# Fitting an antibody to an acidic site on a metallopeptidase family protein

How does an antibody grip a surface where acids crowd around exposed hydrophobic side chains? Covering the greasy parts is favorable, but any carboxylate that loses its water needs another partner. This site, formed by the helices, strands and loops of a metallopeptidase family protein from Actinomycetes, poses that problem.

The target sequence: MIEVSDERFEELVELAFDQVPQQFLDHMRNVVLLIEDFNPDSPYILGLYHGVALTERTFNHGGLPDSITIYKGALQNYCNSEEQLVEQVRVTVLHEIGHYFGLGEEDLHRLGYA

The starting antibody Fv: VH: QVQLQESGPGLVKPSETLSLTCTVSGFLIAGRLQHWVRQAPGKGLEWLGVIVNGEFDLYNTPFTSRLTISVDTSKNQFSLKLSSVTAADTAVYYCARELTRSLYHWGQGTLVTVSS VL: EIVLTQSPDFQSVTPKEKVTITCRASQSINNNEHWYQQKPDQSPKLLIKHVNELLSGIPSRFSGSGSGTDFTLTINSLEAEDAATYYCQQNPGYRLTFGQGTKLEIK

The predicted pose of the binder on its target:
Amino acid sequence: MIEVSDERFEELVELAFDQVPQQFLDHMRNVVLLIEDFNPDSPYILGLYHGVALTERTFNHGGLPDSITIYKGALQNYCNSEEQLVEQVRVTVLHEIGHYFGLGEEDLHRLGYA
Amino acid sequence: QVQLQESGPGLVKPSETLSLTCTVSGFLIAGRLQHWVRQAPGKGLEWLGVIVNGEFDLYNTPFTSRLTISVDTSKNQFSLKLSSVTAADTAVYYCARELTRSLYHWGQGTLVTVSS
Amino acid sequence: EIVLTQSPDFQSVTPKEKVTITCRASQSINNNEHWYQQKPDQSPKLLIKHVNELLSGIPSRFSGSGSGTDFTLTINSLEAEDAATYYCQQNPGYRLTFGQGTKLEIK
């Protein structure tokens, strides 16, 4: 378990976004990034994409944005050093972005994002 | 260090449009929730609205016909326009950014006076 | 629309005393309740997020409690620098509401 400030955790998330190719960032629409301590259904969930994947979208589903949530509390519990936390935040962010683009768990695992 | 700074005219005539810009440094605003909040002299905090990348915006109900919030991610800025202002719109205007469902970072605020 | 009602509107208190400020929501907001401090001529400052999570750098004399519709900010041993206006805020998703504020003065 490692603890970092909310501000430091947000910096780690920004570093992960810096690694996303710009062409993917340019195609992300109506998506919000959220940082929360824990998922209400499981303290072990590290990240969650909620919405309709871009490749499956056929109509606007209510006007609310899709969300990518990164769970700070779960990640802090999962990691034992800031170095490990940096890498795990990166993997988690890129994993959830993959879901927005319609990648499944098998694809994400093969790419090293799982 | 994240910093937000409001800028724009401090005096606006009645019936004209109030226009403010929030410049953000130390943090990229793309994909994140940006808020405007105001406070009339001697009064409480009043939430005006929120925006993400220009594709999702939500305004407090009294302002839906007069308020526009916009984002320029290339300049890391977001803006507020409030049309048809009256003396009731005199307030300190704050920009703020959300983290963990709360407003973690606030600008210093800028007073806008609506007067002839 | 969810309305947040704070009590009291105003309180004059003696240093070292315990102060309690309440926030009541018109319908359940689960744990999406937060507290801010605003000193004269300053921006609001987040003190407590999600009912009871103190932000870094906030003195431990501040605490929060509650659930559902009834929430409380407590200052266990008031200091002179705590003279300020306090606001609760809710956010169950995207739309924010503030309470009307509670002004604390030091005797």

The structures and binding effects described here are computed, not measured. Antibody residues carry H: or L: for the heavy or light chain, target residues have no prefix, and numbering is sequential along each chain. Each design is made from, and compared with, the best so far, called the working design.

1. What does a larger ring do in H:F27W? Predicted binding is about the same. H:Phe27, in CDR-H1, lies against Glu10 and Glu14 on a target helix. Tryptophan also reaches Glu11, while elsewhere a hydrogen bond to Glu7 appears and one to Asn30 goes. Phenylalanine stays.

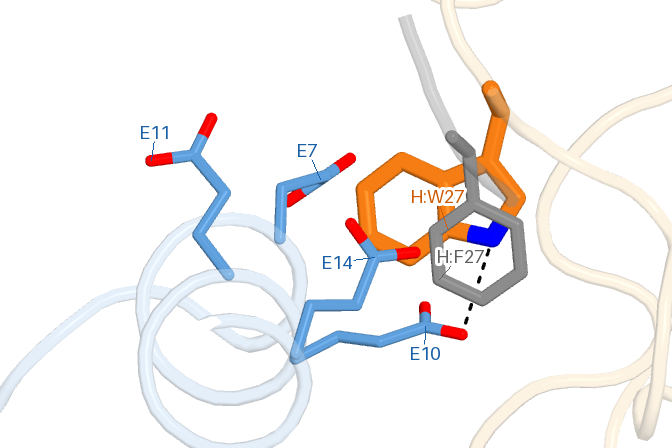
H:F27W beside Glu7, Glu10, Glu11 and Glu14, with the old side chain gray, the new one orange and target residues blue. In every panel, a dashed line is a polar contact in that particular model; the text counts only contacts that most of the models share.

2. How does CDR-H3 take H:R101H/H:Y104V? This is a much poorer predicted binder. H:Arg101 normally forms a salt bridge with Glu36, and H:Tyr104 rests on Asp6 and Glu7. The variant cannot be placed reliably, so its contacts are unknown, and neither change can be blamed alone.

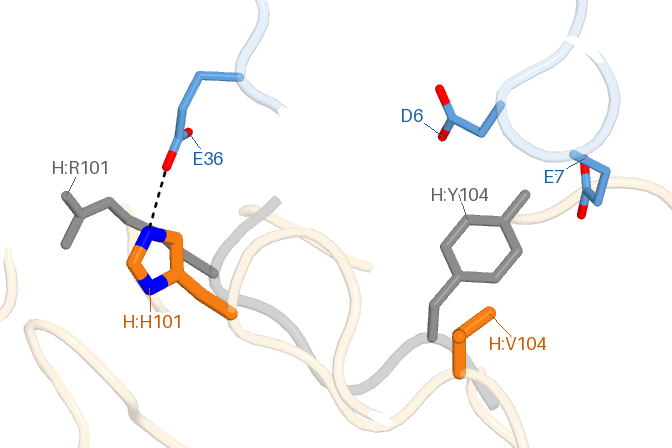
H:R101H/H:Y104V with Asp6, Glu7 and Glu36.

3. What about H:E55D/H:T100Y, in CDR-H2 and CDR-H3? The design is predicted to bind much more tightly. Where threonine meets only Ile35, H:Tyr100 covers Asp6, Ile35, Glu36 and Lys72 and pairs its backbone with that of Ile35. H:Asp55 keeps the hydrogen bond to the Asn30 backbone and shifts its packing from Arg29 to Asn30. Their separate shares are unknown, and both enter the working design.

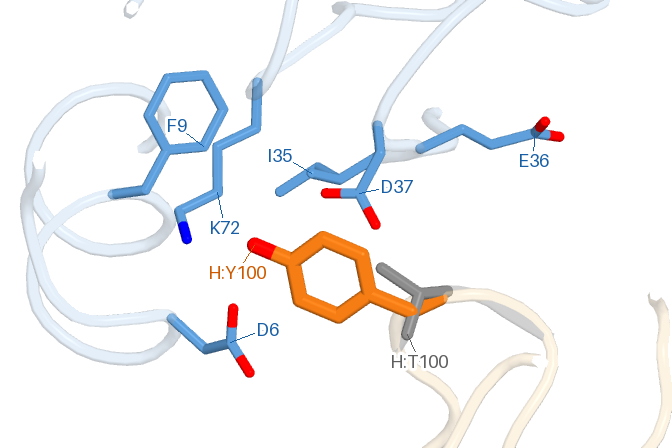
H:T100Y among Asp6, Ile35, Glu36 and Lys72.

4. What happens with a small hydroxyl side chain in H:Y100S? The modelled interaction gets far weaker. Serine hydrogen-bonds to the Ile35 backbone but gives up the ring's broad packing. Since H:Asp55 is still present, this suggests that the tyrosine supplies much of the previous gain.

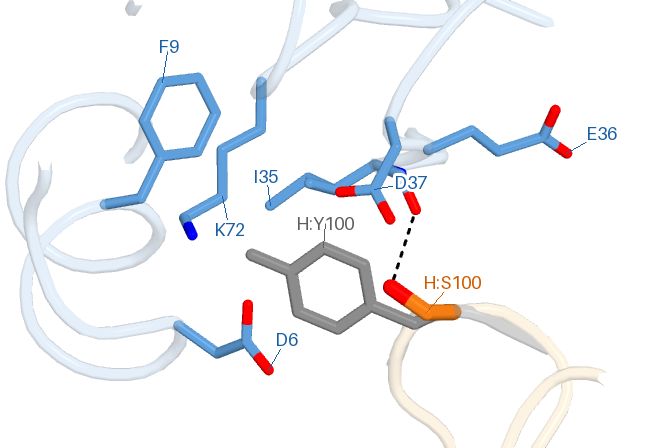
H:Y100S with Asp6, Ile35, Glu36 and Lys72.

5. How does a positive charge fare in H:Y104K? It makes a poorer predicted binder. In the working design, H:Tyr104 both touches and hydrogen-bonds to Asp6 and Glu7. Lysine forms salt bridges with Asp6 and Glu10, but leaves Glu7, and H:Arg32 loses its own bridge to Glu10. The new charge may partly displace an existing one.

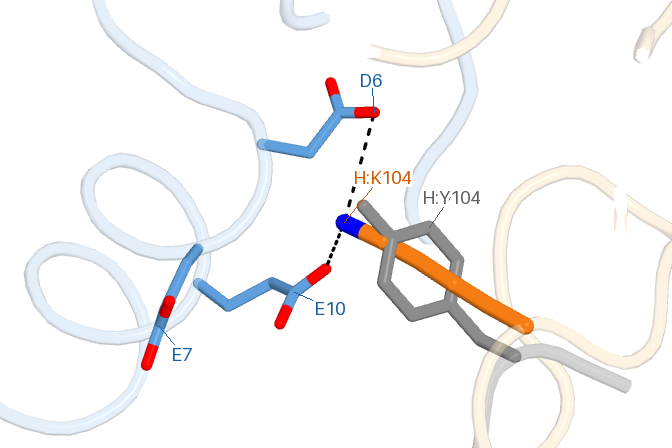
H:Y104K near Asp6, Glu7 and Glu10.

6. What comes of trading charges for rings in H:D55Y/H:R101Y? Predicted binding is much weaker. H:Tyr55 lies against Arg29 and Asn30 without the hydrogen bond, and H:Tyr101 touches Glu36 without the salt bridge. H:Phe27 also leaves the helix. Packing seems a poor substitute for at least one of these polar links.

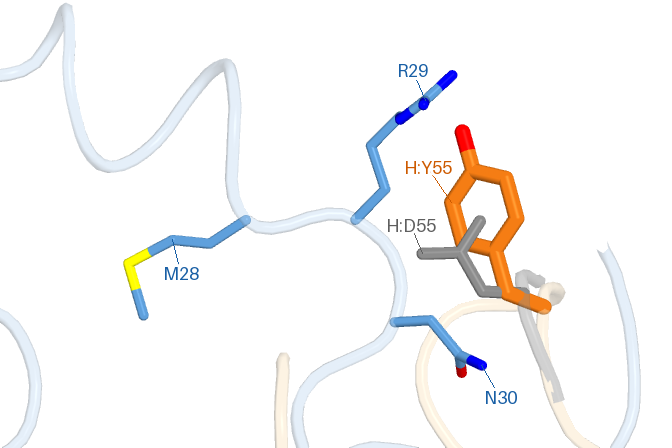
H:D55Y beside Met28, Arg29 and Asn30.

7. How does a purely hydrophobic side chain do in H:Y104L? The design is predicted to bind more weakly. Leucine only grazes Asp6 and Glu10, and cannot make tyrosine's hydrogen bonds to Asp6 and Glu7. Together with lysine, it suggests that this spot prefers a ring bearing a hydrogen-bond donor.

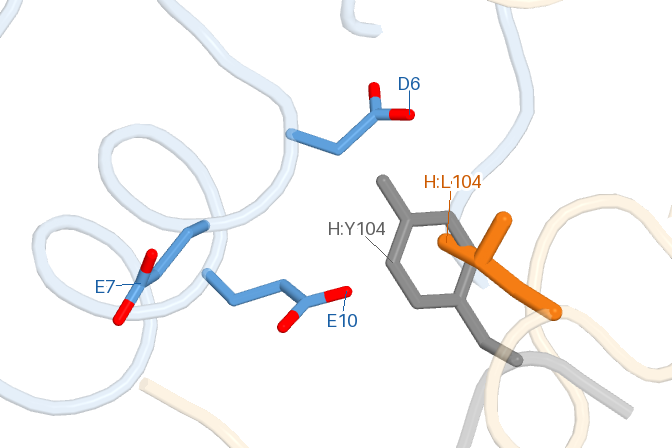
H:Y104L near Asp6, Glu7 and Glu10.

8. What does an acid do in H:Y100D? The result is a far poorer predicted binder, with no dependable placement on the target. Losing the ring and bringing negative charge toward Asp6 and Glu36 are plausible causes, though there are no modelled contacts to confirm them.

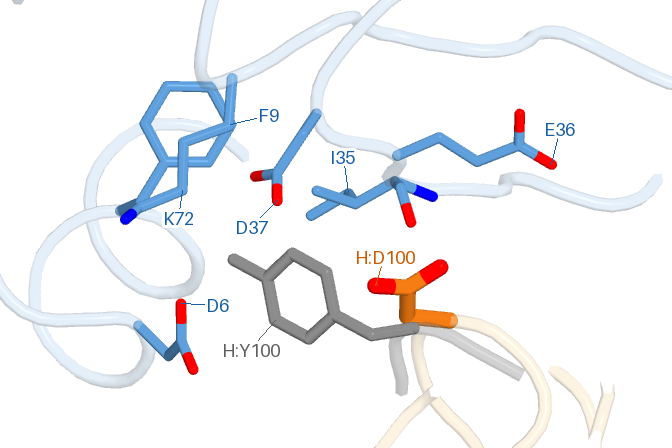
H:Y100D with Asp6, Ile35, Glu36 and Asp37.

9. How does the light chain respond to L:Y94V? The modelled interaction becomes much weaker. L:Tyr94, in CDR-L3, sits on Val32 and Pro65, whereas valine just brushes Leu64. Valine is hydrophobic like this patch, but probably too short to cover it.

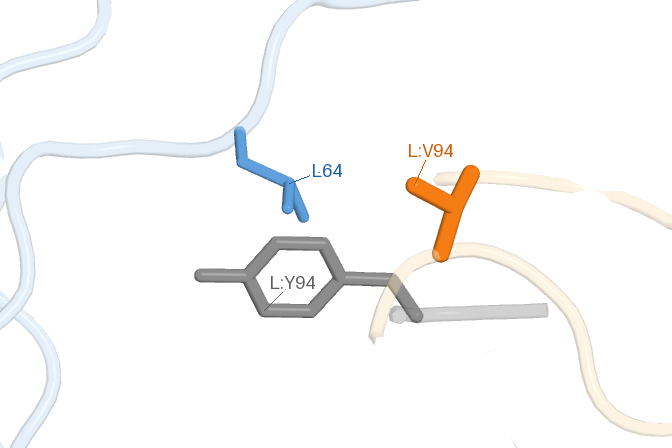
L:Y94V near Leu64, with the old binder laid onto the new pose.

10. What follows from moving a side-chain branch in H:L28I? Predicted binding is essentially unchanged. Neither residue makes lasting contact with the target from this CDR-H1 position, although nearby H:Phe27 and H:Arg32 lose their contacts with Glu10. The working design keeps leucine.

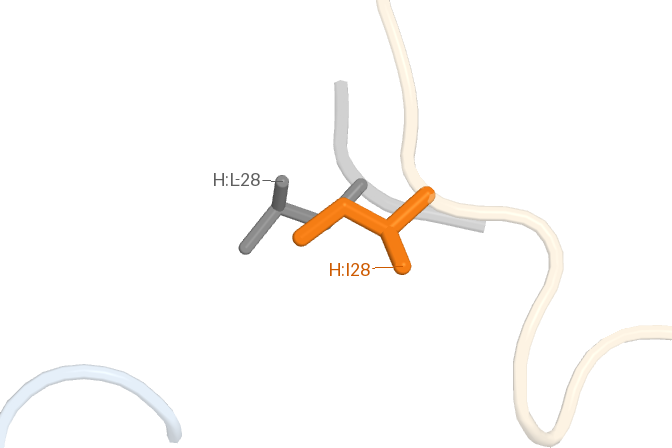
H:L28I, with no target residue close enough to draw.

11. How do two earlier changes behave together in H:Y100S/H:Y104L? The pair is predicted to bind far more weakly. Serine holds the Ile35 backbone and leucine skims Asp6, but the packing of both rings is gone. New contacts elsewhere, including a salt bridge from H:Asp55 to Arg29, apparently cannot compensate.

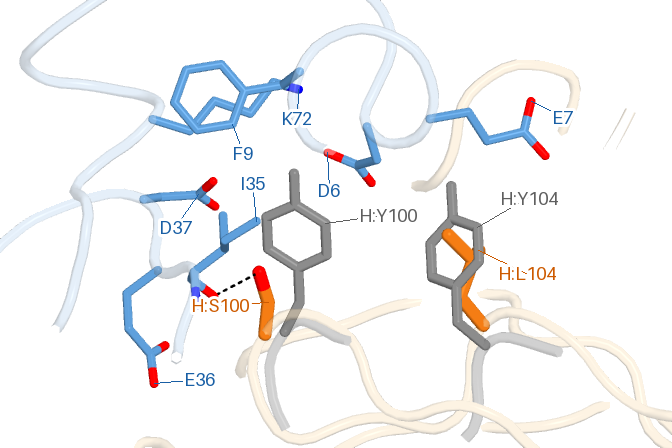
H:Y100S/H:Y104L with Asp6, Glu7, Ile35 and Lys72.

12. What does an extra carbon do in H:V52I? The modelled interaction holds about level. In CDR-H2, isoleucine keeps valine's contact with Val32 and adds Pro65. Contacts with Glu10 and Glu14 lapse elsewhere, perhaps offsetting the addition, and valine stays.

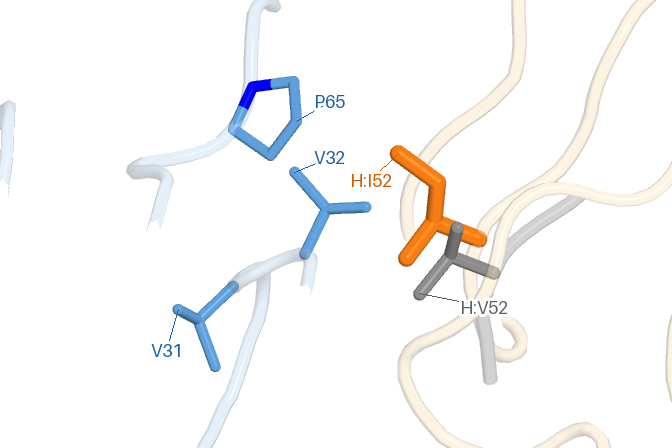
H:V52I beside Val31, Val32 and Pro65.

13. What is the effect of removing a CDR-H1 charge with H:R32T? Predicted binding gets weaker. In the working design, H:Arg32 forms salt bridges with Glu10 and Glu14 and leans on Leu33. Threonine makes no persistent contact, and H:Phe27 slips off the same glutamates. Both length and charge probably count.

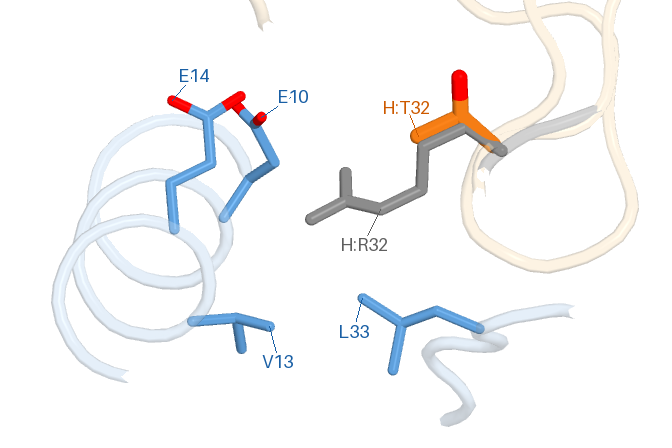
H:R32T with Glu10, Val13, Glu14 and Leu33.

14. How does CDR-H3 take another ring in H:L99Y? This is a poorer predicted binder. Tyrosine touches Glu10 and Ile35 just as leucine does, so the contacts do not explain the drop.

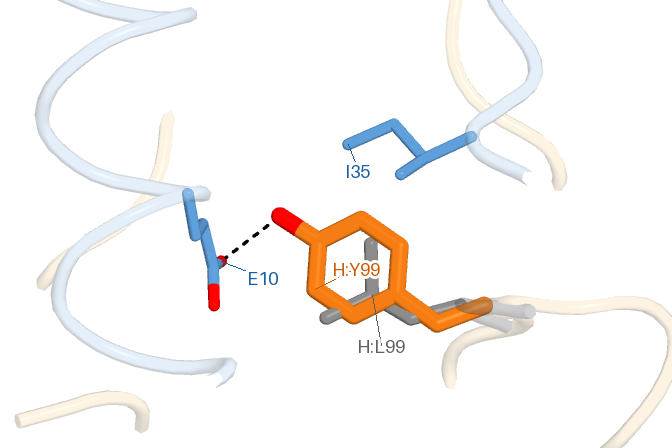
H:L99Y beside Glu10 and Ile35.

15. What if both chains change, as in H:Y100S/L:Y94D? The modelled interaction is much weaker, and no trustworthy pose emerges. The design removes the rings that cover Ile35 and the Val32 patch. Serine alone already causes a large loss, so the aspartate's share is unclear.

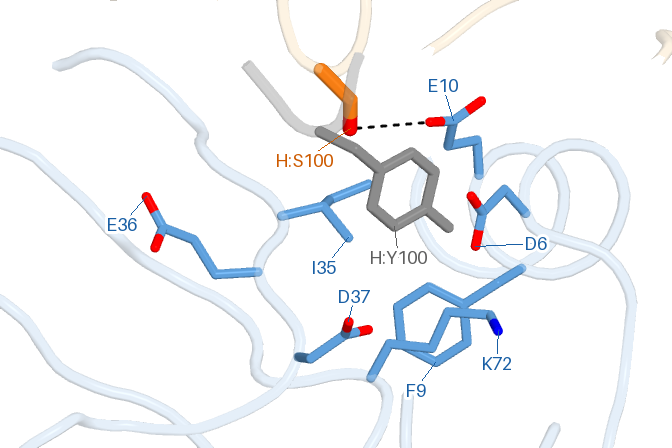
H:Y100S with Asp6, Ile35, Glu36 and Lys72.

16. What does a long, basic side chain do in H:A30R? It gives a better predicted binder. H:Ala30, in CDR-H1, has no regular partner, and arginine only brushes Leu25, while H:Val52 loses Val32 and L:Lys49 its bridge to Asp6. These contacts do not explain the gain, though general attraction to an acidic target might. H:Arg30 joins the working design.

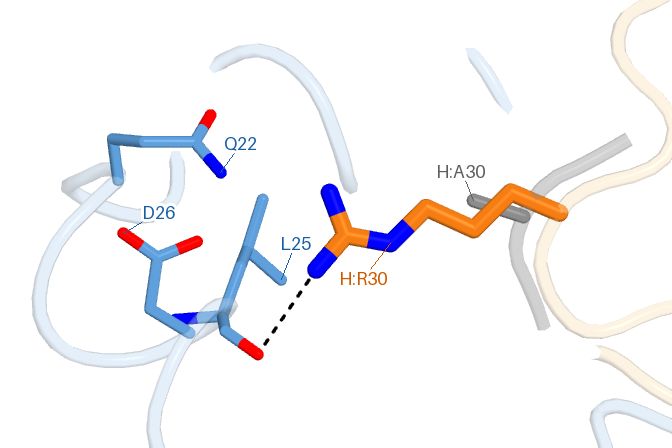
H:A30R near Gln22, Leu25 and Asp26.

17. How does a longer acid fare in H:Y100E? It is predicted to bind much more weakly. Glutamate touches Ile35 and forms a salt bridge with Lys72, but puts its charge beside Asp6, tyrosine's hydrogen-bond partner, and Asp37. L:Lys49 also loses its bridge to Asp37. Repulsion probably adds to the cost of the missing ring.

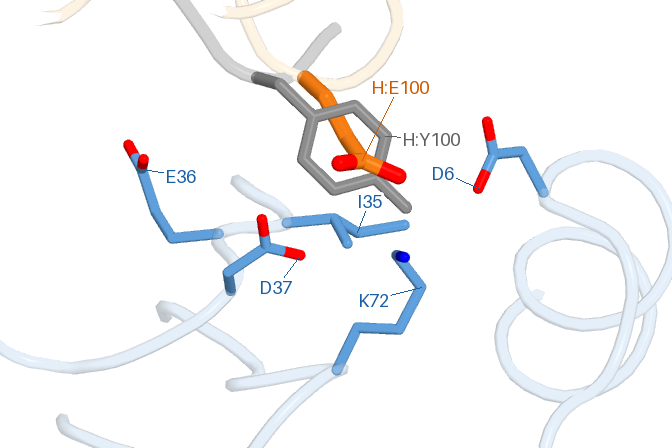
H:Y100E among Asp6, Ile35, Asp37 and Lys72.

18. What happens when glycine gains a side chain in H:G31F? The modelled interaction gets stronger. H:Gly31, in CDR-H1, offers only a backbone hydrogen bond with Leu33. Phenylalanine keeps it and nestles against Phe17, Leu25, Met28 and Val31. Burying this hydrophobic cluster likely outweighs the loss of the salt bridge from H:Arg101 to Glu36, and the change is kept.

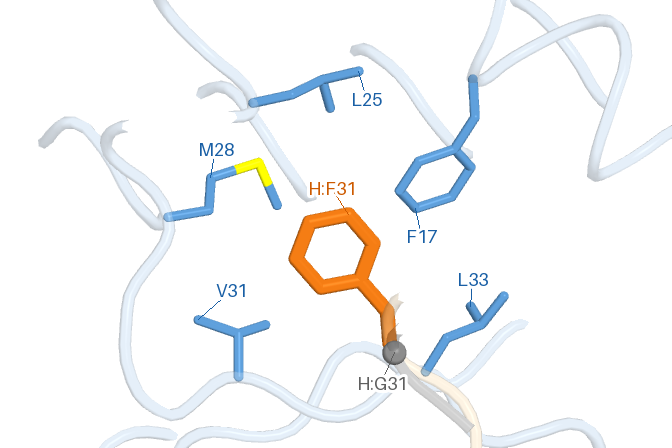
H:G31F with Phe17, Leu25, Met28, Val31 and Leu33.

The best design overall carries H:A30R/H:G31F/H:E55D/H:T100Y. It is a far better predicted binder than the start, and its interface is modelled with confidence.

Its sequence: VH: QVQLQESGPGLVKPSETLSLTCTVSGFLIRFRLQHWVRQAPGKGLEWLGVIVNGDFDLYNTPFTSRLTISVDTSKNQFSLKLSSVTAADTAVYYCARELYRSLYHWGQGTLVTVSS VL: EIVLTQSPDFQSVTPKEKVTITCRASQSINNNEHWYQQKPDQSPKLLIKHVNELLSGIPSRFSGSGSGTDFTLTINSLEAEDAATYYCQQNPGYRLTFGQGTKLEIK

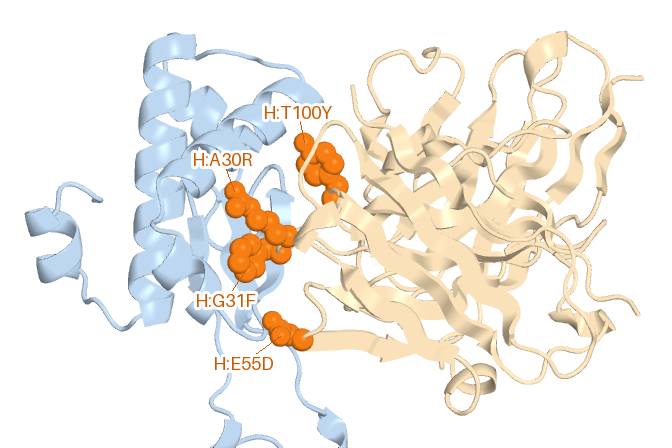
The whole final complex, with the target pale blue, the binder pale orange and side chains that differ from the start as orange spheres.

So what does this target want? The predictions favor aromatic side chains along the strand from Val31 to Glu36. H:Phe31 covers the hydrophobic cluster and H:Tyr100 spans Ile35 while hydrogen-bonding to Asp6, and both pair their backbones with the strand. L:Tyr94 covers Val32, Leu64 and Pro65, sharing that patch with the untested H:Phe56.

Around this core, the predictions favor donors and positive charges that face the acids: H:Tyr104 at Asp6, H:Arg32 and H:Arg97 at Glu10, and H:Arg30, which pairs with Asp18 in the final model. H:Asp55 holds the Asn30 backbone.

They disfavor small or acidic replacements for H:Tyr100, shortening L:Tyr94 or H:Arg32, and exchanging H:Tyr104 for leucine or even lysine. Nor is size enough: enlarging H:Phe27 or H:Val52 leaves predicted binding level, and a ring in place of H:Leu99 weakens it. Bulk appears most useful where it covers a broad stretch of target that the binder has left bare.